# Side-chain swaps in a minibinder against cysteine-rich CPXCG

A glutamate sits among hydrophobic strand residues in this site on the cysteine-rich CPXCG protein, with an aspartate beside it and a cysteine-bearing loop just beyond. The starting design, an 89-residue minibinder, faced this surface with helices 1 and 3. All structures and outcomes here are model predictions, untested by experiment.

Target sequence: MLSLEEHQGTCPYCGEPITVLLDLSQGTHSYVEDCQVCCRPISISVTEEEDGSLSVSLHDENSTF

Starting binder: SALLIRHFNRIVGYRFAHIDALPESEARTRLRRLLRRMAAETMAAVLAEPSASGGLQIVRQIDRRFRLEIMAQVEREREAARRALGLNQ

Structure prediction before any mutation:
């Protein structure tokens, strides 16, 4: 069962290194996970590339400025 | 899975740390008890869920509830405690 993968990222709010958990079985998707340290909501985007690889980005939920 | 359980326990640990930073009060005790109950119920559901994807969905749903129900109250109690410390405690 290799559907979950840990991803090391940086919280866009507090800058702390954090670990998020990805669901590799979902293909392209996005979700919100609160930062483990500051508890602010992080928007996580997982994009399946044409070659089958995944791209992951973390950004603040209110990055509309 | 072990990754999911470790991830959930880490999340809960940080939430307890936020509550425990509050001064002792009835509100702090209630928040601790609520978080403990929510975490135990969620862990039981995760352990009963046969699929890793299903378990992660359970954890993701509780994340939203932690933010809306626990952390919002923690922030209110932090403000109240700051005022109380400046006034009489």
């Amino acid at each position: 069962m290799l559907s979950l993968e840990e991803h090391q990222g940086t919280c866009p709010y507090c800058g702390e290194p954090i670990t998020v958990l990805l669901d590799l079985s979902q293909g392209t998707h996005s979700y919100v996970e609160d930062c483990q340290v500051c508890c602010r909501p992080i928007s996580i985007s997982v994009t399946e590339e044409e070659d089958g690889s995944l791209s992951v980005s973390l950004h603040d939920e209110n990055s509309t400025f | 899975s072990a990754l999911l359980i470790r991830h959930f326990n880490r999340i809960v640990g940080y939430r307890f740390a936020h509550i425990d930073a509050l001064p002792e009060s009835e509100a702090r005790t209630r928040l601790r008890r609520l978080l403990r109950r929510m975490a135990a119920e969620t862990m039981a559901a995760v352990l009963a869920e046969p699929s890793a994807s299903g378990g992660l969905q359970i954890v993701r749903q509780i994340d939203r509830r932690f933010r809306l129900e626990i952390m919002a109250q923690v922030e209110r109690e932090r403000e109240a405690a700051r005022r109380a410390l400046g006034l009489n405690q």

## 1. L3N/D63K

Binder Leu3, in helix 1, rested against target Glu6, while binder Asp63, in helix 3, lay near the like-charged target Glu33. For target binding, the pair was predicted to be detrimental and was dropped. The binder could not be placed reliably. Losing the leucine's nonpolar surface may have outweighed any charge relief, but neither swap was isolated.

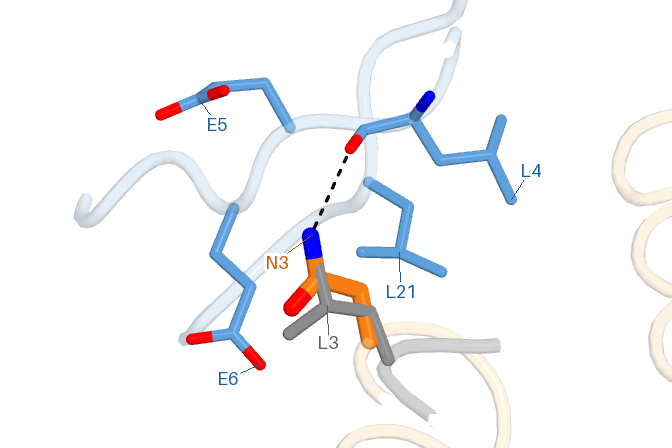
L3N, with the old side chain gray, the new one orange, and target Leu4, Glu5, Glu6 and Leu21 blue. In every panel, a dashed line is a polar contact in that particular model; the discussion ignores those that don't recur across predictions.

## 2. H7Y/R15H

In helix 1, binder His7 contacted target Val20 and Leu21 and hydrogen-bonded to Glu33; binder Arg15 formed a salt bridge with target Asp34. Predicted binding went down, so the start remained the running best. No dependable complex emerged. Tyrosine may have been too bulky, or histidine too short and weakly charged to replace arginine.

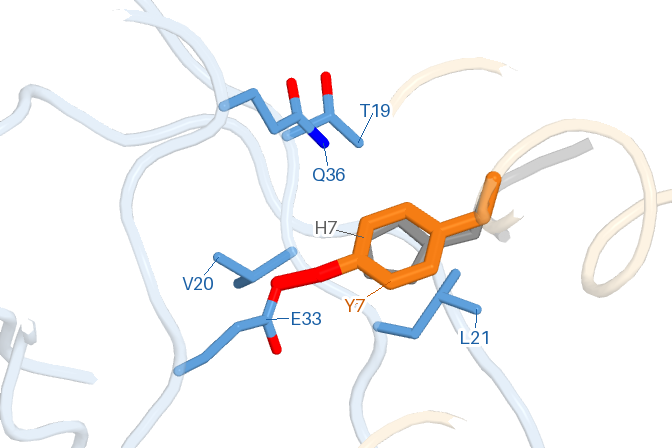
H7Y beside target Val20, Leu21 and Glu33.

## 3. Y14F/D63L

Binder Tyr14, in helix 1, lay against target loop residues Gln36 and Val37, and binder Asp63 faced target Glu33. The variant was predicted to be better able to bind and became the running best.

Phe14 kept both loop contacts, and Leu63 met target Asp34. Binder Arg60 gained a salt bridge to target Glu33, and binder Arg15 a hydrogen bond to the target's Cys35 backbone. Removing an acid from beside an acidic patch plausibly helped, though the swaps share the credit.

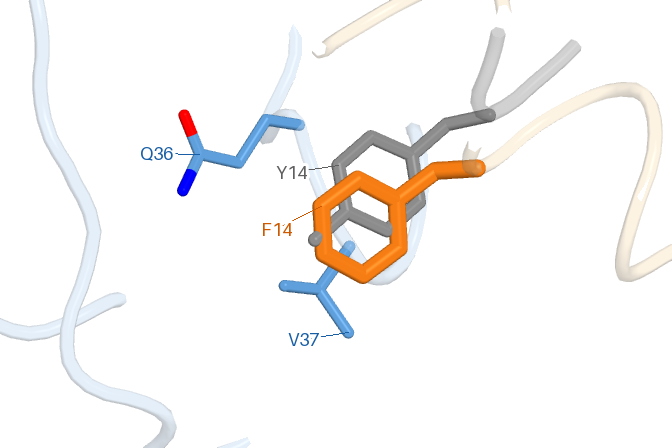
Y14F beside target Gln36 and Val37.

## 4. S1I

Ser1, at the binder's amino terminus, only grazed target Leu4. According to the prediction, S1I bound worse than the running best, and it was discarded. Its placement was uncertain, and so faint an original contact does not explain the loss.

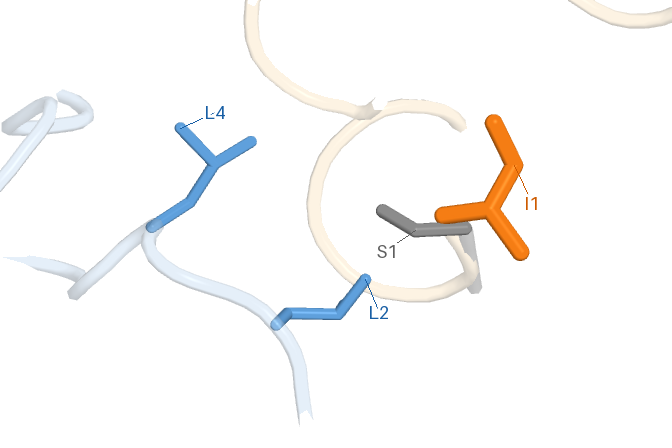
S1I near target Leu2 and Leu4.

## 5. H18R/L63Q

Binder His18, in helix 1, hydrogen-bonded to the target's Val37 backbone, and binder Leu63 touched target Asp34. The design was predicted to be about on par with the running best, which stayed.

Arg18 merely brushed the target loop, while Gln63 hydrogen-bonded to the target's Asp34 backbone. Binder Arg15 lost its bonds to the target backbone, and binder Arg60 its salt bridge. Gains and losses may have cancelled.

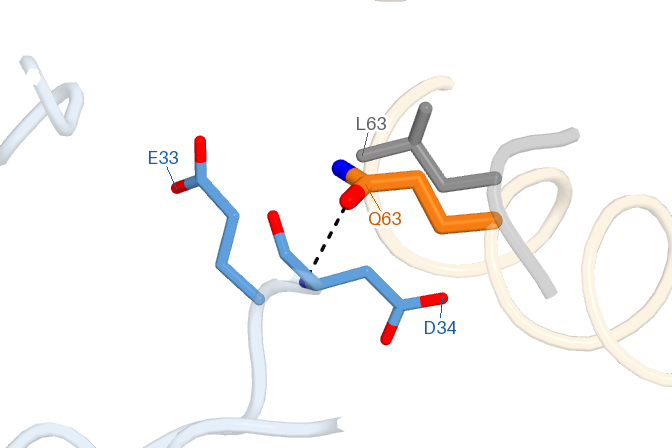
L63Q beside target Glu33 and Asp34.

## 6. L56Y

Binder Leu56, in helix 3, leaned on target Leu21. Against the running best, computed binding was far better, and the swap was kept.

Tyr56 spread across target Leu4, Leu21, Asp23, Tyr31 and Glu33, hydrogen-bonding to Glu33 and the Leu21 backbone. Binder Arg60 shifted its hydrogen bonding from target Leu21 and Tyr31 to the Val32 backbone, and binder Leu4 left target Leu21. Tyrosine probably suited this mixed surface because its ring covered nonpolar atoms while its hydroxyl satisfied polar partners.

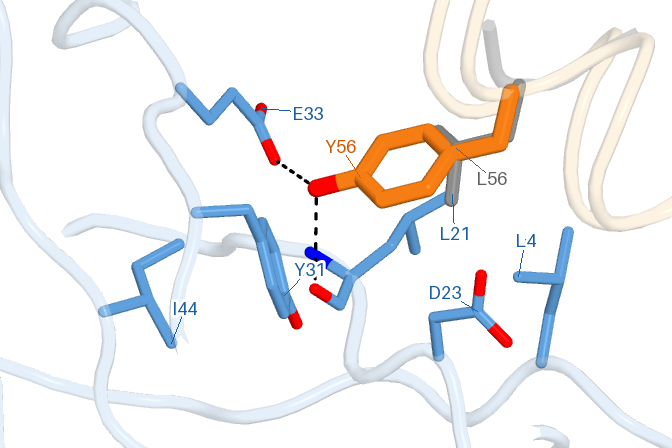
L56Y among target Leu4, Leu21, Asp23, Tyr31 and Glu33.

## 7. Y56I/R60K

Binder Tyr56 held that broad patch, while binder Arg60, a turn along, lay against target Tyr31 and Glu33 and bonded to the Val32 backbone. For binding, these swaps were predicted to be strongly detrimental and were dropped. The model found no reliable arrangement. Isoleucine lacks the ring and hydroxyl, and lysine lacks arginine's flat guanidinium group, so either could have contributed.

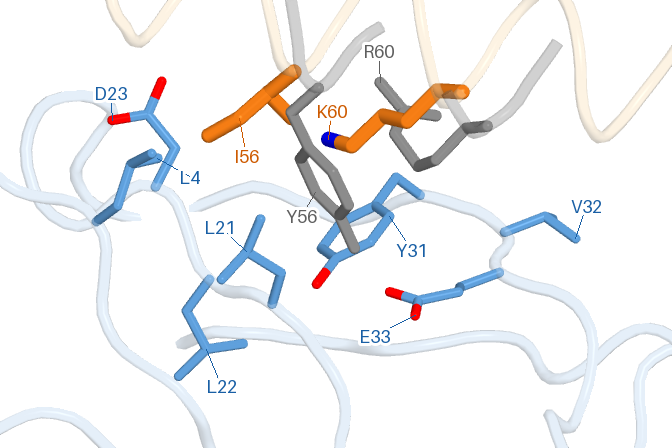
Y56I/R60K near target Leu21, Tyr31, Val32 and Glu33.

## 8. L63N/R67S

Both binder residues touched target Asp34 from helix 3. Arg67 also formed a salt bridge with it, contacted target Pro41 and bonded to the Cys39 backbone. Predicted binding fell, and the running best stood.

Both new side chains hydrogen-bonded to target Asp34, Asn63 through the target's backbone, and binder Arg64 took over the salt bridge. The bond to target Cys39 survived, but the Pro41 contact did not. Polar bonds apparently failed to make up for lost packing.

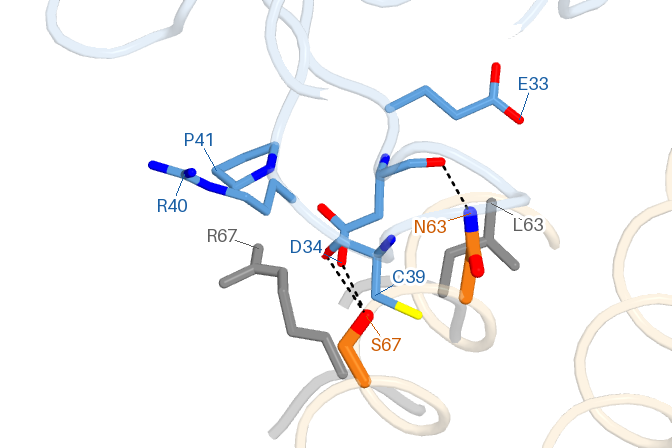
L63N/R67S near target Asp34, Cys39 and Pro41.

## 9. L3F/R60W

Binder Leu3 sat against target Leu4, Glu6 and Leu21, and binder Arg60 engaged target Tyr31, Val32 and Glu33. The variant was expected to be far less able to bind and was set aside. With no trustworthy placement to inspect, crowding by either large ring remains only a guess.

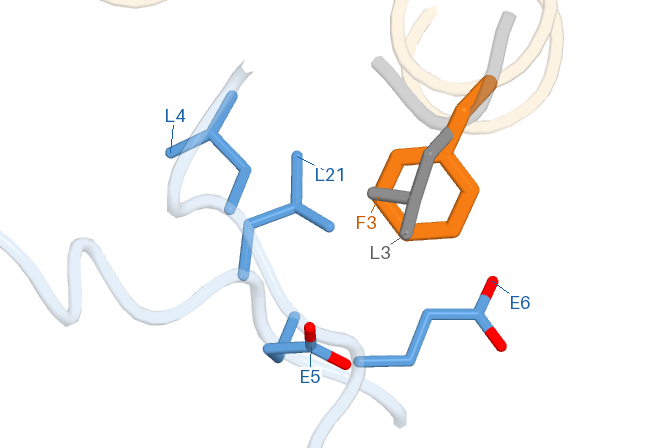
L3F near target Leu4, Glu6 and Leu21.

## 10. A72P

Binder Ala72, in helix 3, made no lasting contact with the target. According to the prediction, A72P bound far worse than the running best, and it was rejected. Pro72 made no lasting contact either. Proline cannot donate a backbone hydrogen bond, so it probably distorted the helix carrying binder Arg67 and Met71.

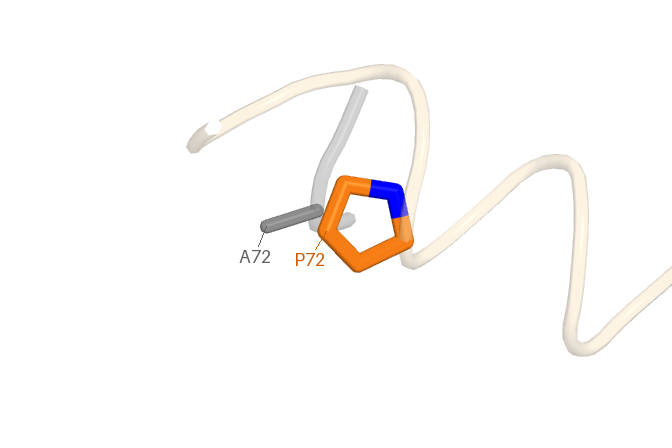
A72P, with no target residue close enough to draw.

## 11. F14I

Binder Phe14 covered target Gln36 and Val37. F14I was modelled as a far poorer binder and was not kept. Ile14 reached target Gln36 but not Val37, and binder Arg15 also settled against Gln36. A shorter, beta-branched side chain may have replaced the flat ring poorly, despite being hydrophobic.

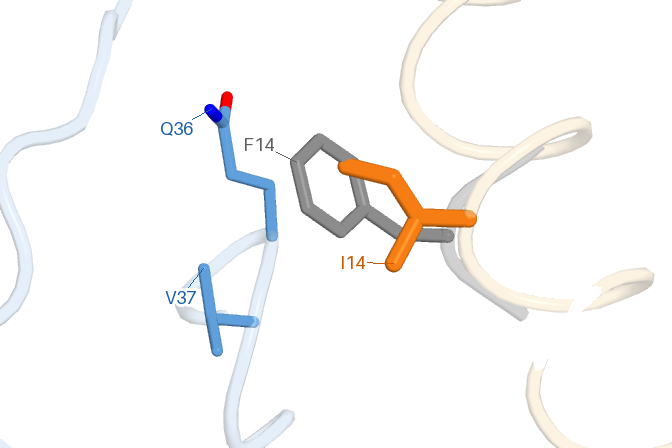
F14I beside target Gln36 and Val37.

## 12. F14R/L63A

Binder Phe14 lay on target Gln36 and Val37, and binder Leu63 on target Asp34. Against the running best, computed binding was far worse, and both swaps were dropped.

Arg14 retained only target Gln36, Ala63 scarcely reached target Asp34, and binder Arg15 and Arg60 lost hydrogen bonds to the target backbone. Reduced packing at either position could have loosened the interface.

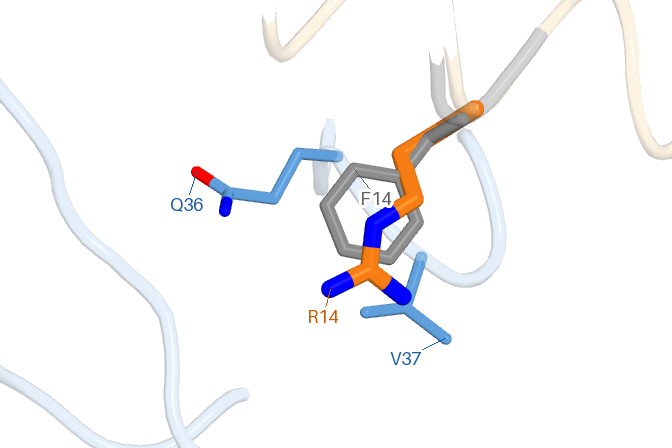
F14R beside target Gln36 and Val37.

## 13. I11L/H18M

In helix 1, binder Ile11 skimmed target Glu33 and Gln36, and binder His18 bonded to the target's Val37 backbone. For binding, the pair was predicted to be beneficial, giving a new running best.

Leu11 rested on target Gln36 and Met18 on target Cys39. Some contacts lapsed, including that of binder Phe14 with target Val37. Closer nonpolar packing on the loop may have outweighed these losses, although neither swap was tried alone.

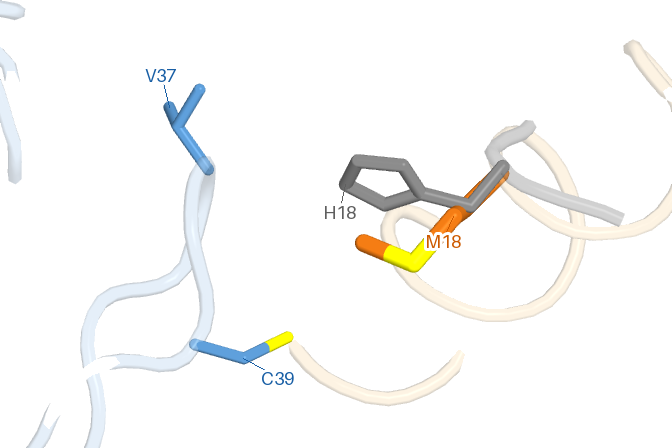
H18M beside target Val37 and Cys39.

## 14. F14V

Binder Phe14 now contacted only target Gln36. Predicted binding dropped sharply with F14V, so phenylalanine stayed.

Val14 touched target Gln36 and Cys39. Binder Arg15 exchanged its bond to target Cys35 for a salt bridge with Asp34, while binder Tyr56 and Arg60 lost some packing. As with isoleucine, losing the ring seems to have mattered, perhaps by changing how the helices sat.

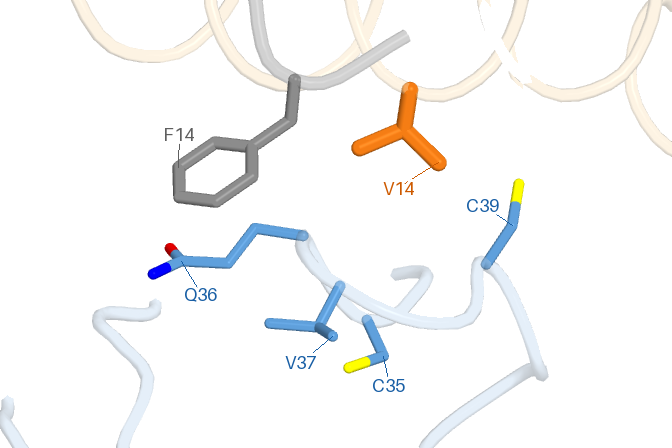
F14V near target Cys35, Gln36, Val37 and Cys39.

## 15. H7I

Binder His7 nestled against target Val20, Leu21 and Glu33, hydrogen-bonding to the glutamate. The variant was predicted to be far less able to bind and was discarded. Its position on the target was unresolved. Isoleucine's side chain cannot hydrogen-bond, which probably deprived target Glu33 of an important partner.

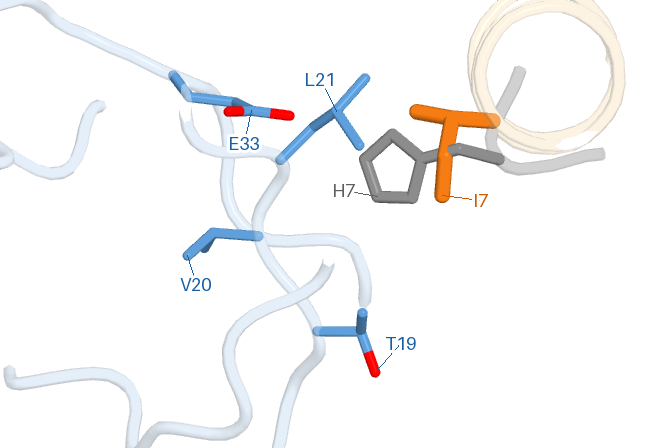
H7I beside target Thr19, Val20, Leu21 and Glu33.

## 16. I62F/A80K

Binder Ile62 and Ala80, both in helix 3, had no persistent target contact. According to the prediction, the variant bound better than the running best, which it replaced.

Neither new residue engaged the target consistently, but binder His7 gained contact with target Thr19, and binder Leu63 with target Glu33. The effect was presumably indirect; the contacts do not reveal its cause.

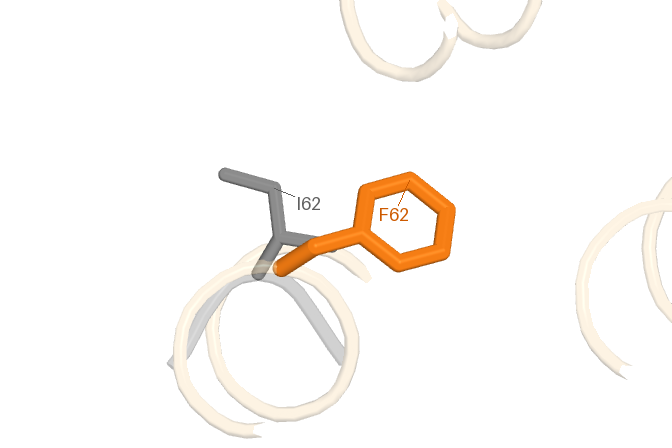
I62F, with no target residue close enough to draw.

## What this target wants from a binder

The best design overall carried I11L/Y14F/H18M/L56Y/I62F/D63L/A80K. It had a confidently modelled interface and was predicted to bind far better than the start.

Final binder: SALLIRHFNRLVGFRFAMIDALPESEARTRLRRLLRRMAAETMAAVLAEPSASGGYQIVRQFLRRFRLEIMAQVEREREKARRALGLNQ

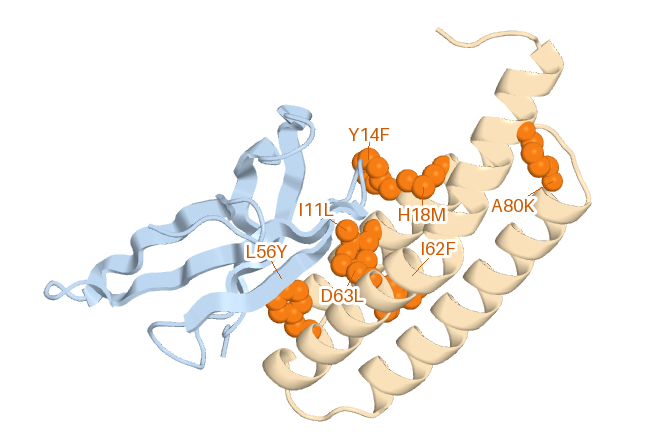
The final complex, with the target pale blue, the binder pale orange and side chains that differ from the start as orange spheres.

Over the target's strands, the predictions favor binder Tyr56 and His7, rings that pack around target Leu21 while hydrogen-bonding to Glu33. At the target loop, they favor an aromatic residue at binder position 14. Single swaps support all three choices.

Evidence from paired swaps is less specific. It favors binder Leu11 and Met18 against the loop, Leu3 on the strands, and long arginines at 60 and 67 beside the target's acids. Binder position 63 appears to suit a fairly large, uncharged side chain such as leucine, or possibly glutamine. Phe62 and Lys80 were favored together, away from direct contact.

In the binder, the predictions argue against isoleucine or valine at 14, isoleucine at 1 or 7, and proline at 72 within helix 3. They also suggest caution about trading well-packed side chains for short polar ones, even where new hydrogen bonds form.